# Fitting a minibinder to the ribonuclease P protein

The surface this binder covers is a patch of β-sheet flanked by helices and loops, with hydrophobic side chains in the middle and lysines and arginines around the rim. It belongs to the protein component of ribonuclease P from Cyclobacterium.

Target sequence: MRNCKFSKDERLHSKKSIKELFDKGSSFFLYPFKVICLDQEAAAENQILVSVSKRKLRKAVHRNYIKRRVKEAYRLNKFLLEEPGVTKKLIALVYVSQELMGYHKIEPKVKKILQKIPKAKFPKNE

Starting binder, 63 residues: EEEEEEEFIKAIFKFFLRDLKEFGMSIRDAKDETLDILDDIDEPDEETEKLVEKVFNEVVKSL

Predicted complex (target, then binder):
């Protein structure tokens, strides 16, 4: 049975870790997301930050709508990061579109991102 | 403590500056994205917003 829980320990909230991610992390773009990722060998869990550009979506209700759907898509597909031999990651998903996407558009994009992350080589956070 | 917060903000801001062309962003847009990240972590207070403005000006002058 896949683990679809999204625990507090899986949320990226440490200022130190966030600084390392943005300082050392590698990025790629998969519309509508800018993805930043850093290998974290010592971590017990993958950690993710979901951010929505205020410049693109000015209403807080719209940003919260997007955040909830992105987090749900992550929760259901994070098993793709949990294969044997795959190093734990610090991840930022930054939504940079003006489009208020429904879940059916968001989920495939998040899934594709999560499929790419284990296959990519990222700098290690040492 | 304030110095550590400035370095934290600077790391985020410089990240977006590296990719301005890829995303069609201005330097001001990078400042706004930095504020959005900080808001998603912990709502910035007036003091933090002033630090972002300070860091923005310092980084822009060094360009």
């Amino acid at each position: 049975m896949r683990n679809c829980k999204f625990s507090k320990d899986e949320r990226l909230h440490s200022k130190k870790s966030i600084k390392e991610l943005f300082d050392k992390g590698s990025s790629f773009f998969l519309y509508p997301f800018k993805v930043i990722c850093l290998d974290q060998e010592a971590a017990a869990e993958n950690q993710i930050l979901v951010s929505v550009s205020k410049r693109k979506l000015r209403k807080a209700v719209h940003r919260n709508y997007i955040k909830r759907r992105v987090k749900e898509a992550y929760r259901l597909n994070k098993f793709l990061l949990e294969e044997p031999g795959v190093t734990k990651k610090l991840i930022a998903l930054v939504y940079v579109s003006q489009e208020l996407m429904g879940y059916h558009k968001i989920e495939p994009k998040v899934k594709k991102i999560l499929q790419k992350i284990p296959k990519a080589k990222f700098p290690k956070n040492e | 403590e304030e110095e550590e917060e400035e370095e934290f903000i600077k790391a985020i801001f410089k990240f977006f500056l590296r990719d301005l062309k890829e995303f069609g962003m201005s330097i001001r847009d990078a400042k706004d994205e930095t504020l959005d990240i900080l808001d998603d972590i912990d709502e910035p207070d007036e003091e933090t917003e002033k630090l972002v403005e300070k860091v923005f000006n310092e980084v822009v002058k060094s360009l």

Every structure and binding outcome here comes from computation rather than measurement.

At the start, the binder's first helix lays F8, I12 and F15 across a region that includes target I18, K19 and F22. Its second helix sets I37 and I41 against target L49, while binder D29 and D40 form salt bridges with target R55 and K67. Each mutant is made from, and compared with, the best design so far, called the reference.

## E22->K/D40->W

Is binding gained or reduced with E22->K/D40->W?

Prediction: Gained. Binder D40 gives up its salt bridge to target K67, but tryptophan spreads over target R11, L49, V50 and K71 and hydrogen-bonds to the L12 backbone. In the first helix, binder K22 makes new hydrogen bonds to target S27. Either mutation could be responsible, and both enter the reference.

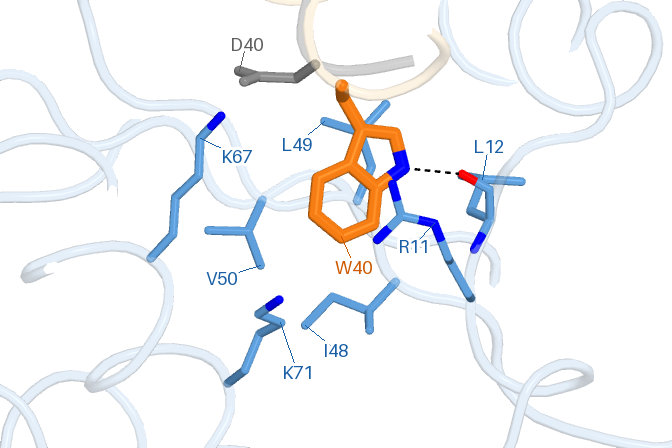
D40->W, with the old side chain gray, the new one orange, and target residues including R11, L49, V50 and K71 blue. In every panel, a dashed line is a polar contact in that particular model; a bond that most other predictions lack is treated as absent in the text.

## E7->F/I12->V

With E7->F/I12->V, would you expect a stronger or weaker binder?

Prediction: Weaker. Binder position 7 only grazes target K19, so the new ring finds little to cover. Valine at 12 still meets target F22, but being smaller, it may fill the space less well.

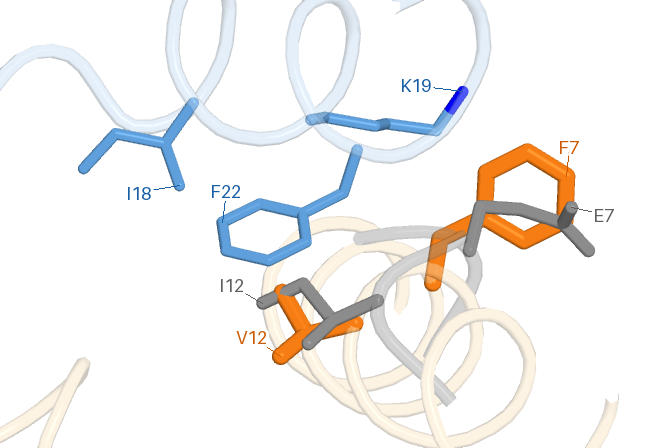
E7->F/I12->V beside target I18, K19 and F22.

## D32->M/D39->W

Does D32->M/D39->W do anything to binding at all?

Prediction: Yes, it weakens it. These second-helix aspartates lie near target R55, K54 and K67, and neither replacement finds firm packing. Losing two negative charges beside a positive rim plausibly costs attraction, even where direct contact is slight.

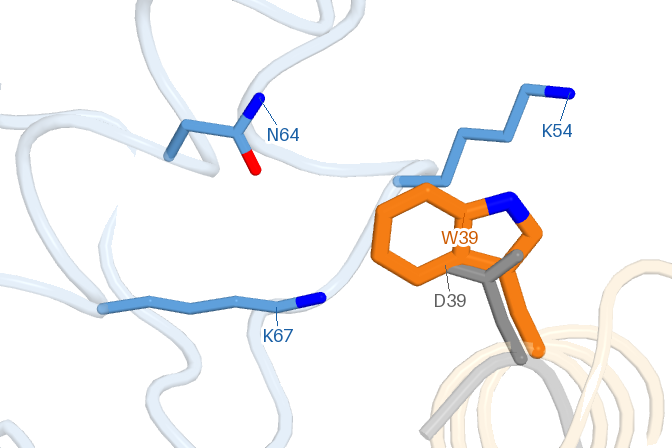
D39->W with target K54, N64 and K67.

## I37->V/W40->E

Does the I37->V/W40->E mutant bind less well than the reference?

Prediction: No, about as well. Binder V37 keeps target F22 but loses L49. Glutamate at 40 lies against target L49 and V50 and pairs with K67, which may compensate for the missing ring. The reference stays.

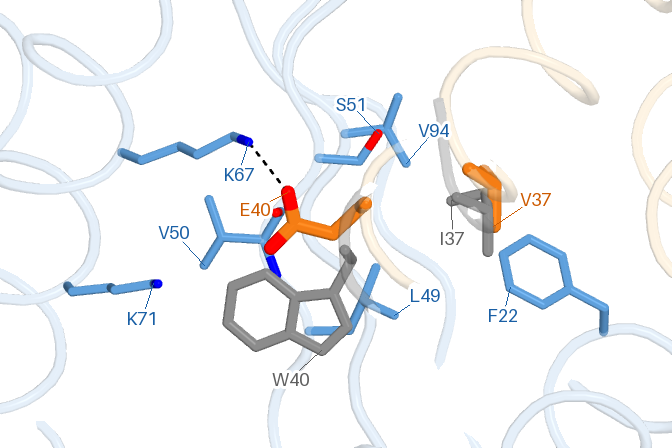
I37->V/W40->E among target F22, L49, V50 and K67.

## A11->V/F16->L

How would you rate A11->V/F16->L for binding?

Prediction: Harmful, most likely. Valine at 11 extends its contacts from target K19 to F22 and D23, but leucine at 16 loses the phenylalanine's hold on target F22. That loss may outweigh the added packing.

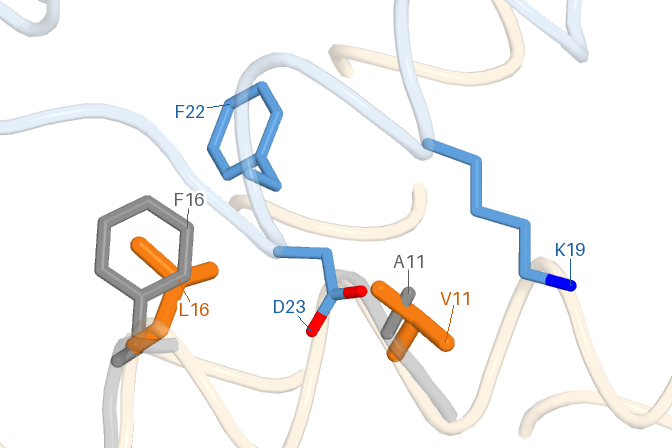
A11->V/F16->L near target K19, F22 and D23.

## A11->V/R18->I

Is binding gained or reduced with A11->V/R18->I?

Prediction: Neither; it is about unchanged. Valine makes the same contacts as before, while the binder loses hydrogen bonds from R18 to the target G25 backbone and from K22 to target S27. Gains and losses may cancel, and neither mutation is kept. Since valine is tolerated here, suspicion for the previous result falls on F16->L.

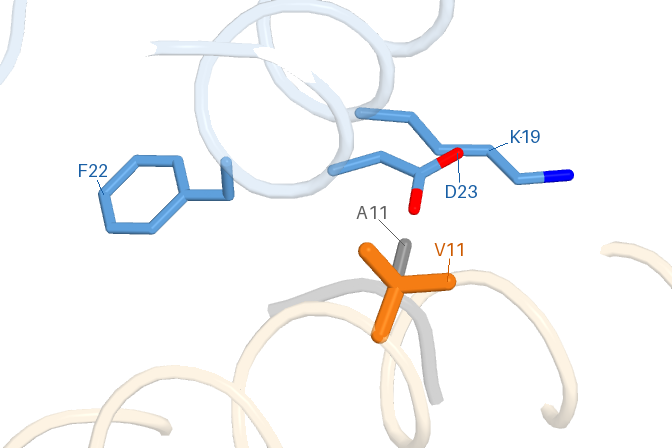
A11->V facing target K19, F22 and D23.

## E33->Q/I37->Y

Would E33->Q/I37->Y give a stronger or weaker binder?

Prediction: Far weaker. The mutant cannot be placed reliably, so its contacts are unknown. Binder I37 normally rests on target F22 and L49, where tyrosine may be too bulky, though removing the charge at 33 could also matter.

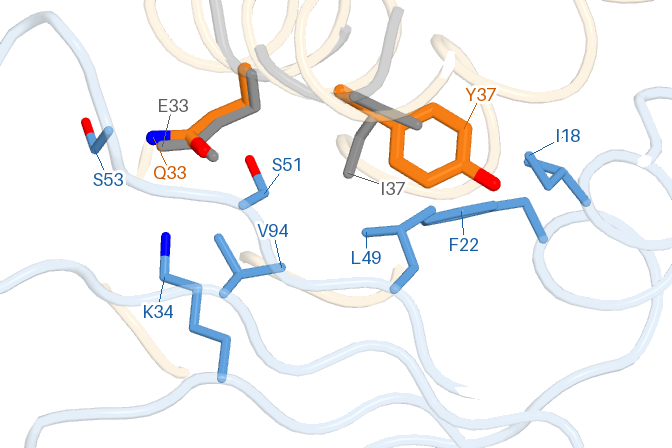
E33->Q/I37->Y laid onto the reference's pose, with target F22, K34, L49 and S53.

## R18->K/F23->L

Does R18->K/F23->L affect binding at all?

Prediction: Yes, it weakens it. Lysine at 18 drops the hydrogen bond to the target G25 backbone, and leucine at 23 trades target S27 for F29 while keeping K34. Binder K22 also lets go of target S27, although binder D19 regains a salt bridge to target K34. Because R18 was replaced earlier without net cost, the leucine is the likelier cause.

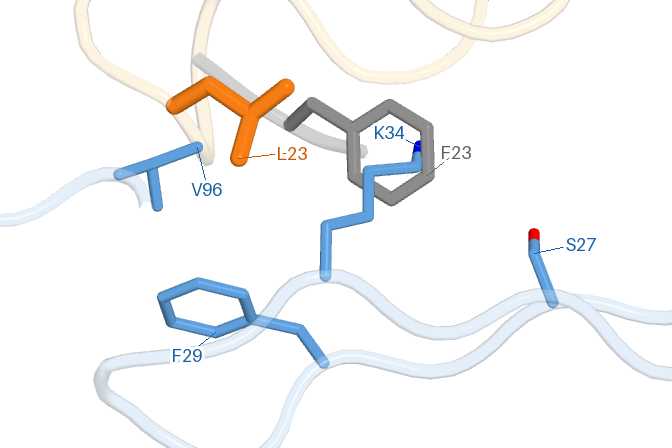
F23->L beside target S27, F29 and K34.

## E5->D/A11->G

Does the E5->D/A11->G mutant bind less well than the reference?

Prediction: Yes, less well. No trustworthy pose emerges. In the reference, binder E5 pairs with target K15 and binder A11 touches target K19. Aspartate may fall short of its partner, and glycine may loosen the first helix.

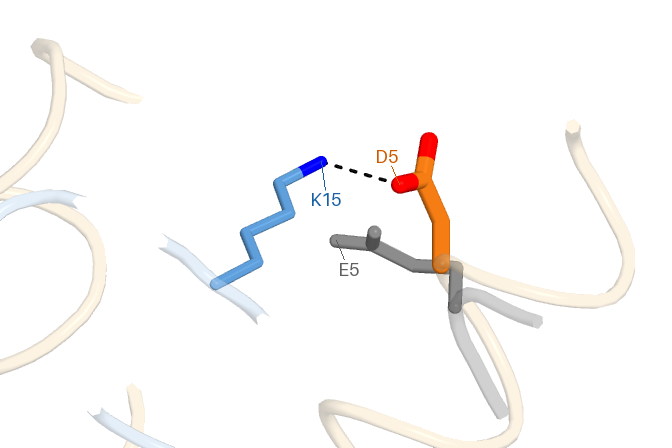
E5->D with target K15.

## F8->M/I12->M

How would you rate F8->M/I12->M?

Prediction: Beneficial, most likely. Binder M8 keeps target K15 and I18 but releases K19, and binder M12 stays on target F22. Nearby, binder E4, E5 and E7 settle against target K15 and K19, although E5 loses its salt bridge. Flexible methionines may let the helix seat more comfortably. The pair joins the reference.

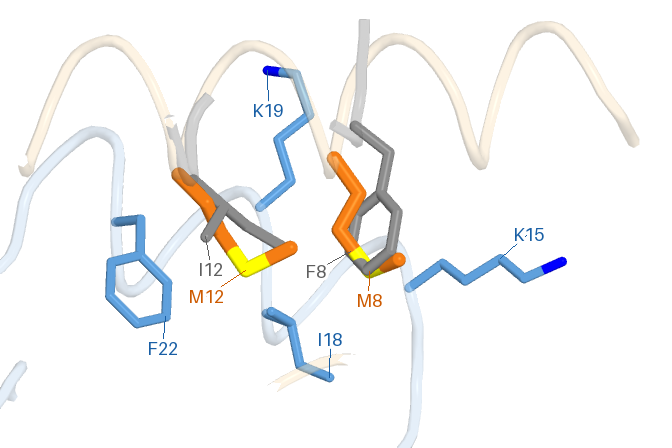
F8->M/I12->M against target K15, I18, K19 and F22.

## D32->Q

Is binding gained or reduced with D32->Q?

Prediction: Neither; it is much the same. Binder position 32 exchanges a salt bridge with target R55 for packing against K54. Binder D29 and E33 also swap salt bridges for other contacts, in what seems an even trade. D32 stays.

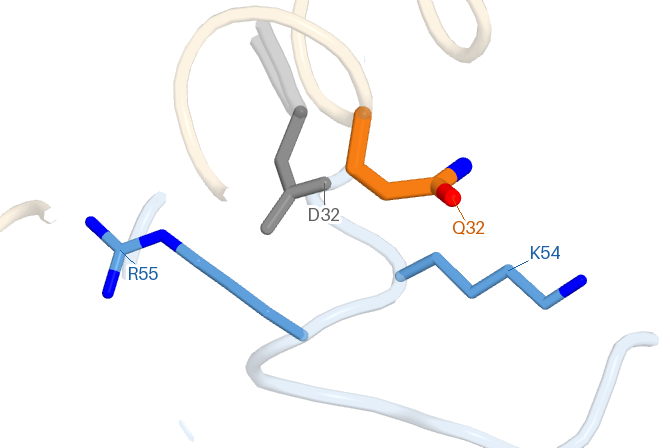
D32->Q near target K54 and R55.

## F15->Y/D36->S

Would you call the F15->Y/D36->S mutant stronger or weaker?

Prediction: Neither; comparable to before. Tyrosine keeps target F22 and I36, reaches K34 and hydrogen-bonds to S27. Serine preserves the hydrogen bond to the target K54 backbone but loses contact with S53. The essential interactions apparently survive, and the reference stands.

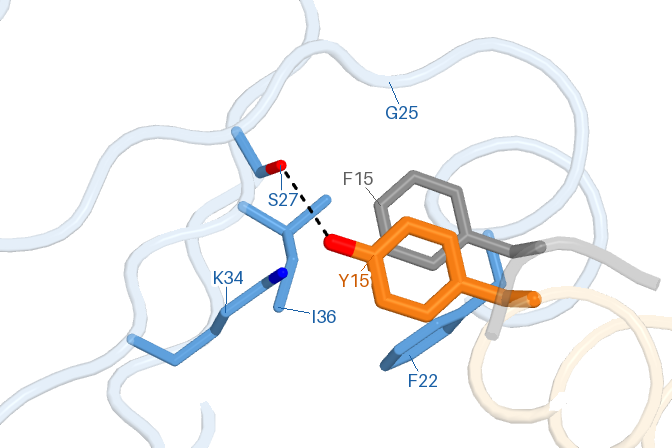
F15->Y among target F22, S27, K34 and I36.

## E1->Y/M12->Y

Does E1->Y/M12->Y do anything to binding?

Prediction: Yes, it weakens it greatly. The binder no longer has a dependable position on the target. In the reference, its terminal E1 only brushes target K15, whereas its M12 sits against target F22, so a rigid ring crowding position 12 is the more plausible explanation.

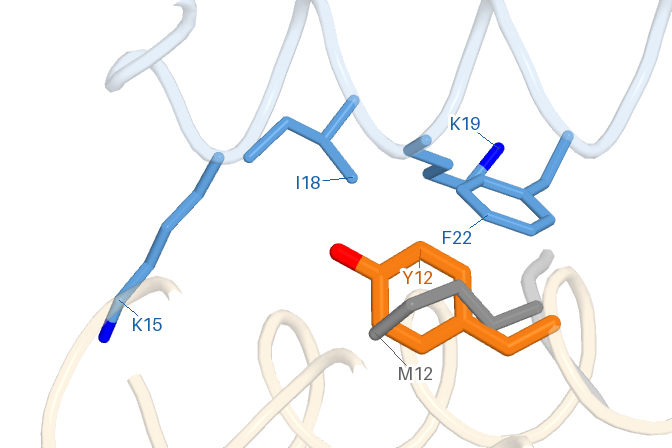
M12->Y with target K15, I18, K19 and F22.

## E1->L/M25->K

Does the E1->L/M25->K mutant bind less well than the reference?

Prediction: Yes, less well. Leucine at 1 remains peripheral. In the loop after the first helix, binder M25 only skims target K34, and its replacement puts a positive charge near target K56. Repulsion is a reasonable inference.

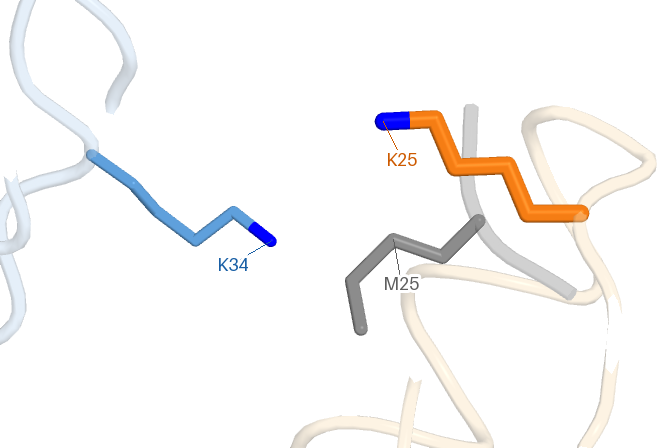
M25->K beside target K34.

## D19->N

How would you rate D19->N for binding?

Prediction: Beneficial, most likely. This first-helix mutation stands alone, so it earns the credit and enters the reference. The contacts do not explain the gain: both side chains lightly touch target S27, and asparagine adds only a glancing approach to target N125.

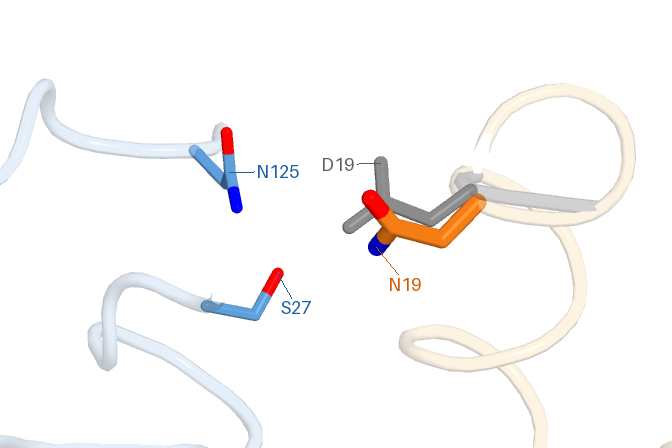
D19->N near target S27 and N125.

## E33->D/W40->E

Is binding gained or reduced with E33->D/W40->E?

Prediction: Neither; it is about unchanged. The shorter acid at 33 still pairs with target K34. Glutamate at 40 surrenders most of tryptophan's packing but bridges to target K67 and K71, while binder D39 loses its own bridge to K67. Charge pairing again seems to substitute for bulk. Neither mutation is kept.

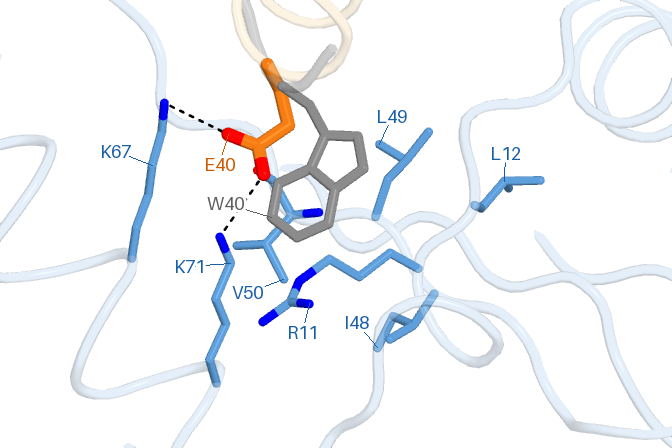
W40->E with target R11, V50, K67 and K71.

## A11->S/F23->L

Would A11->S/F23->L make a stronger or weaker binder?

Prediction: Weaker. Serine adds a hydrogen bond to target D23, and leucine stays against target K34, adding a backbone hydrogen bond. Yet binder M12 loses target I18, and binder K22 loses a hydrogen bond to target S27. Both mutants carrying F23->L fare worse, which suggests, without isolating it, that the ring matters.

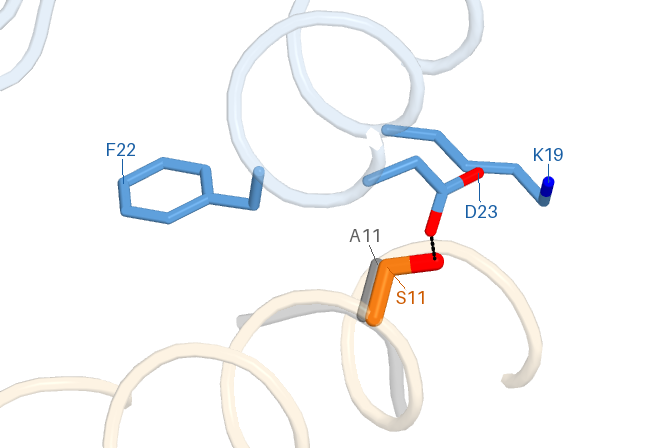
A11->S facing target K19, F22 and D23.

## F56->Y

Does F56->Y change binding at all?

Prediction: Not really, it is neutral. Position 56 lies in the binder's third helix, and neither ring makes lasting contact with the target, so the added hydroxyl presumably has little to offer. F56 stays.

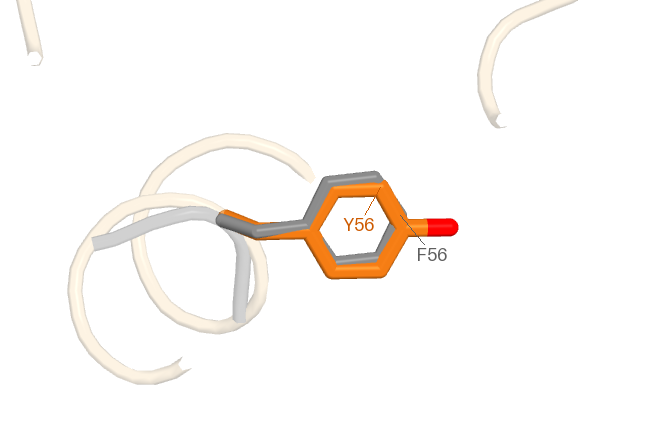
F56->Y, with no target residue close enough to draw.

## F15->H/W40->E

Does the F15->H/W40->E mutant bind less well than the reference?

Prediction: No, about as well. Histidine retains packing against target F22 and I36 and adds hydrogen bonds to S27 and the F22 backbone. Glutamate again pairs with target K67 and K71. Polar contacts may repay the lost hydrophobic surface, and the reference is unchanged.

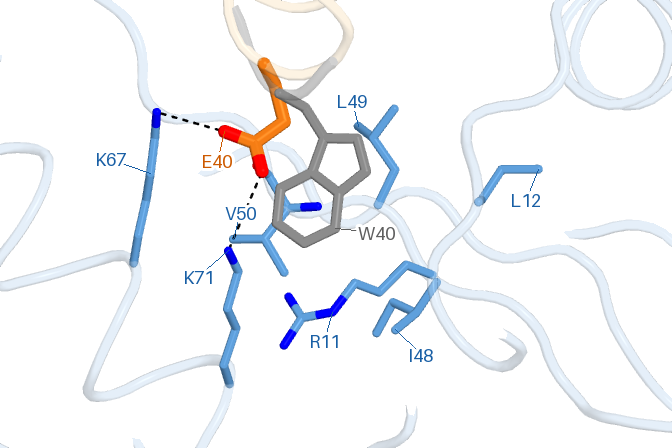
W40->E among target L49, V50, K67 and K71.

## The resulting design

The best design carries F8->M/I12->M/D19->N/E22->K/D40->W. It is predicted to bind far better than the starting binder, with a confidently modelled interface.

Final sequence: EEEEEEEMIKAMFKFFLRNLKKFGMSIRDAKDETLDILDWIDEPDEETEKLVEKVFNEVVKSL

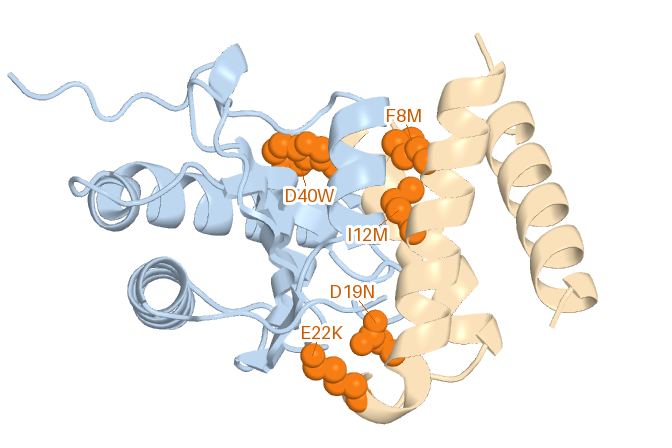
The whole complex, with the target pale blue, the binder pale orange, and side chains that differ from the start as orange spheres.

## What does this target want from a binder?

The predictions favor a closely fitted hydrophobic center over target I18, F22 and L49. The binder supplies it with methionines at 8 and 12, phenylalanine at 16, isoleucines at 37 and 41, and a ring at 15, where phenylalanine, tyrosine and histidine all appear acceptable. Binder position 40 seems to have two solutions: tryptophan for broad packing, or glutamate for pairing with target K67 and K71.

Around that center, the predictions favor a binder with asparagine at 19, lysine at 22 and phenylalanine at 23, and acids along the second helix facing the positive rim, although the charge at 32 is dispensable by itself. Among the retained mutations, only D19->N has its benefit isolated.

The warnings all come from paired mutations, so they are tentative. On the binder, the predictions discourage tyrosine at 12 or 37 most strongly, followed by valine at 12, leucine at 16 or 23, glycine at 11, lysine at 25, and hydrophobic replacements for rim acids that find nothing to pack against.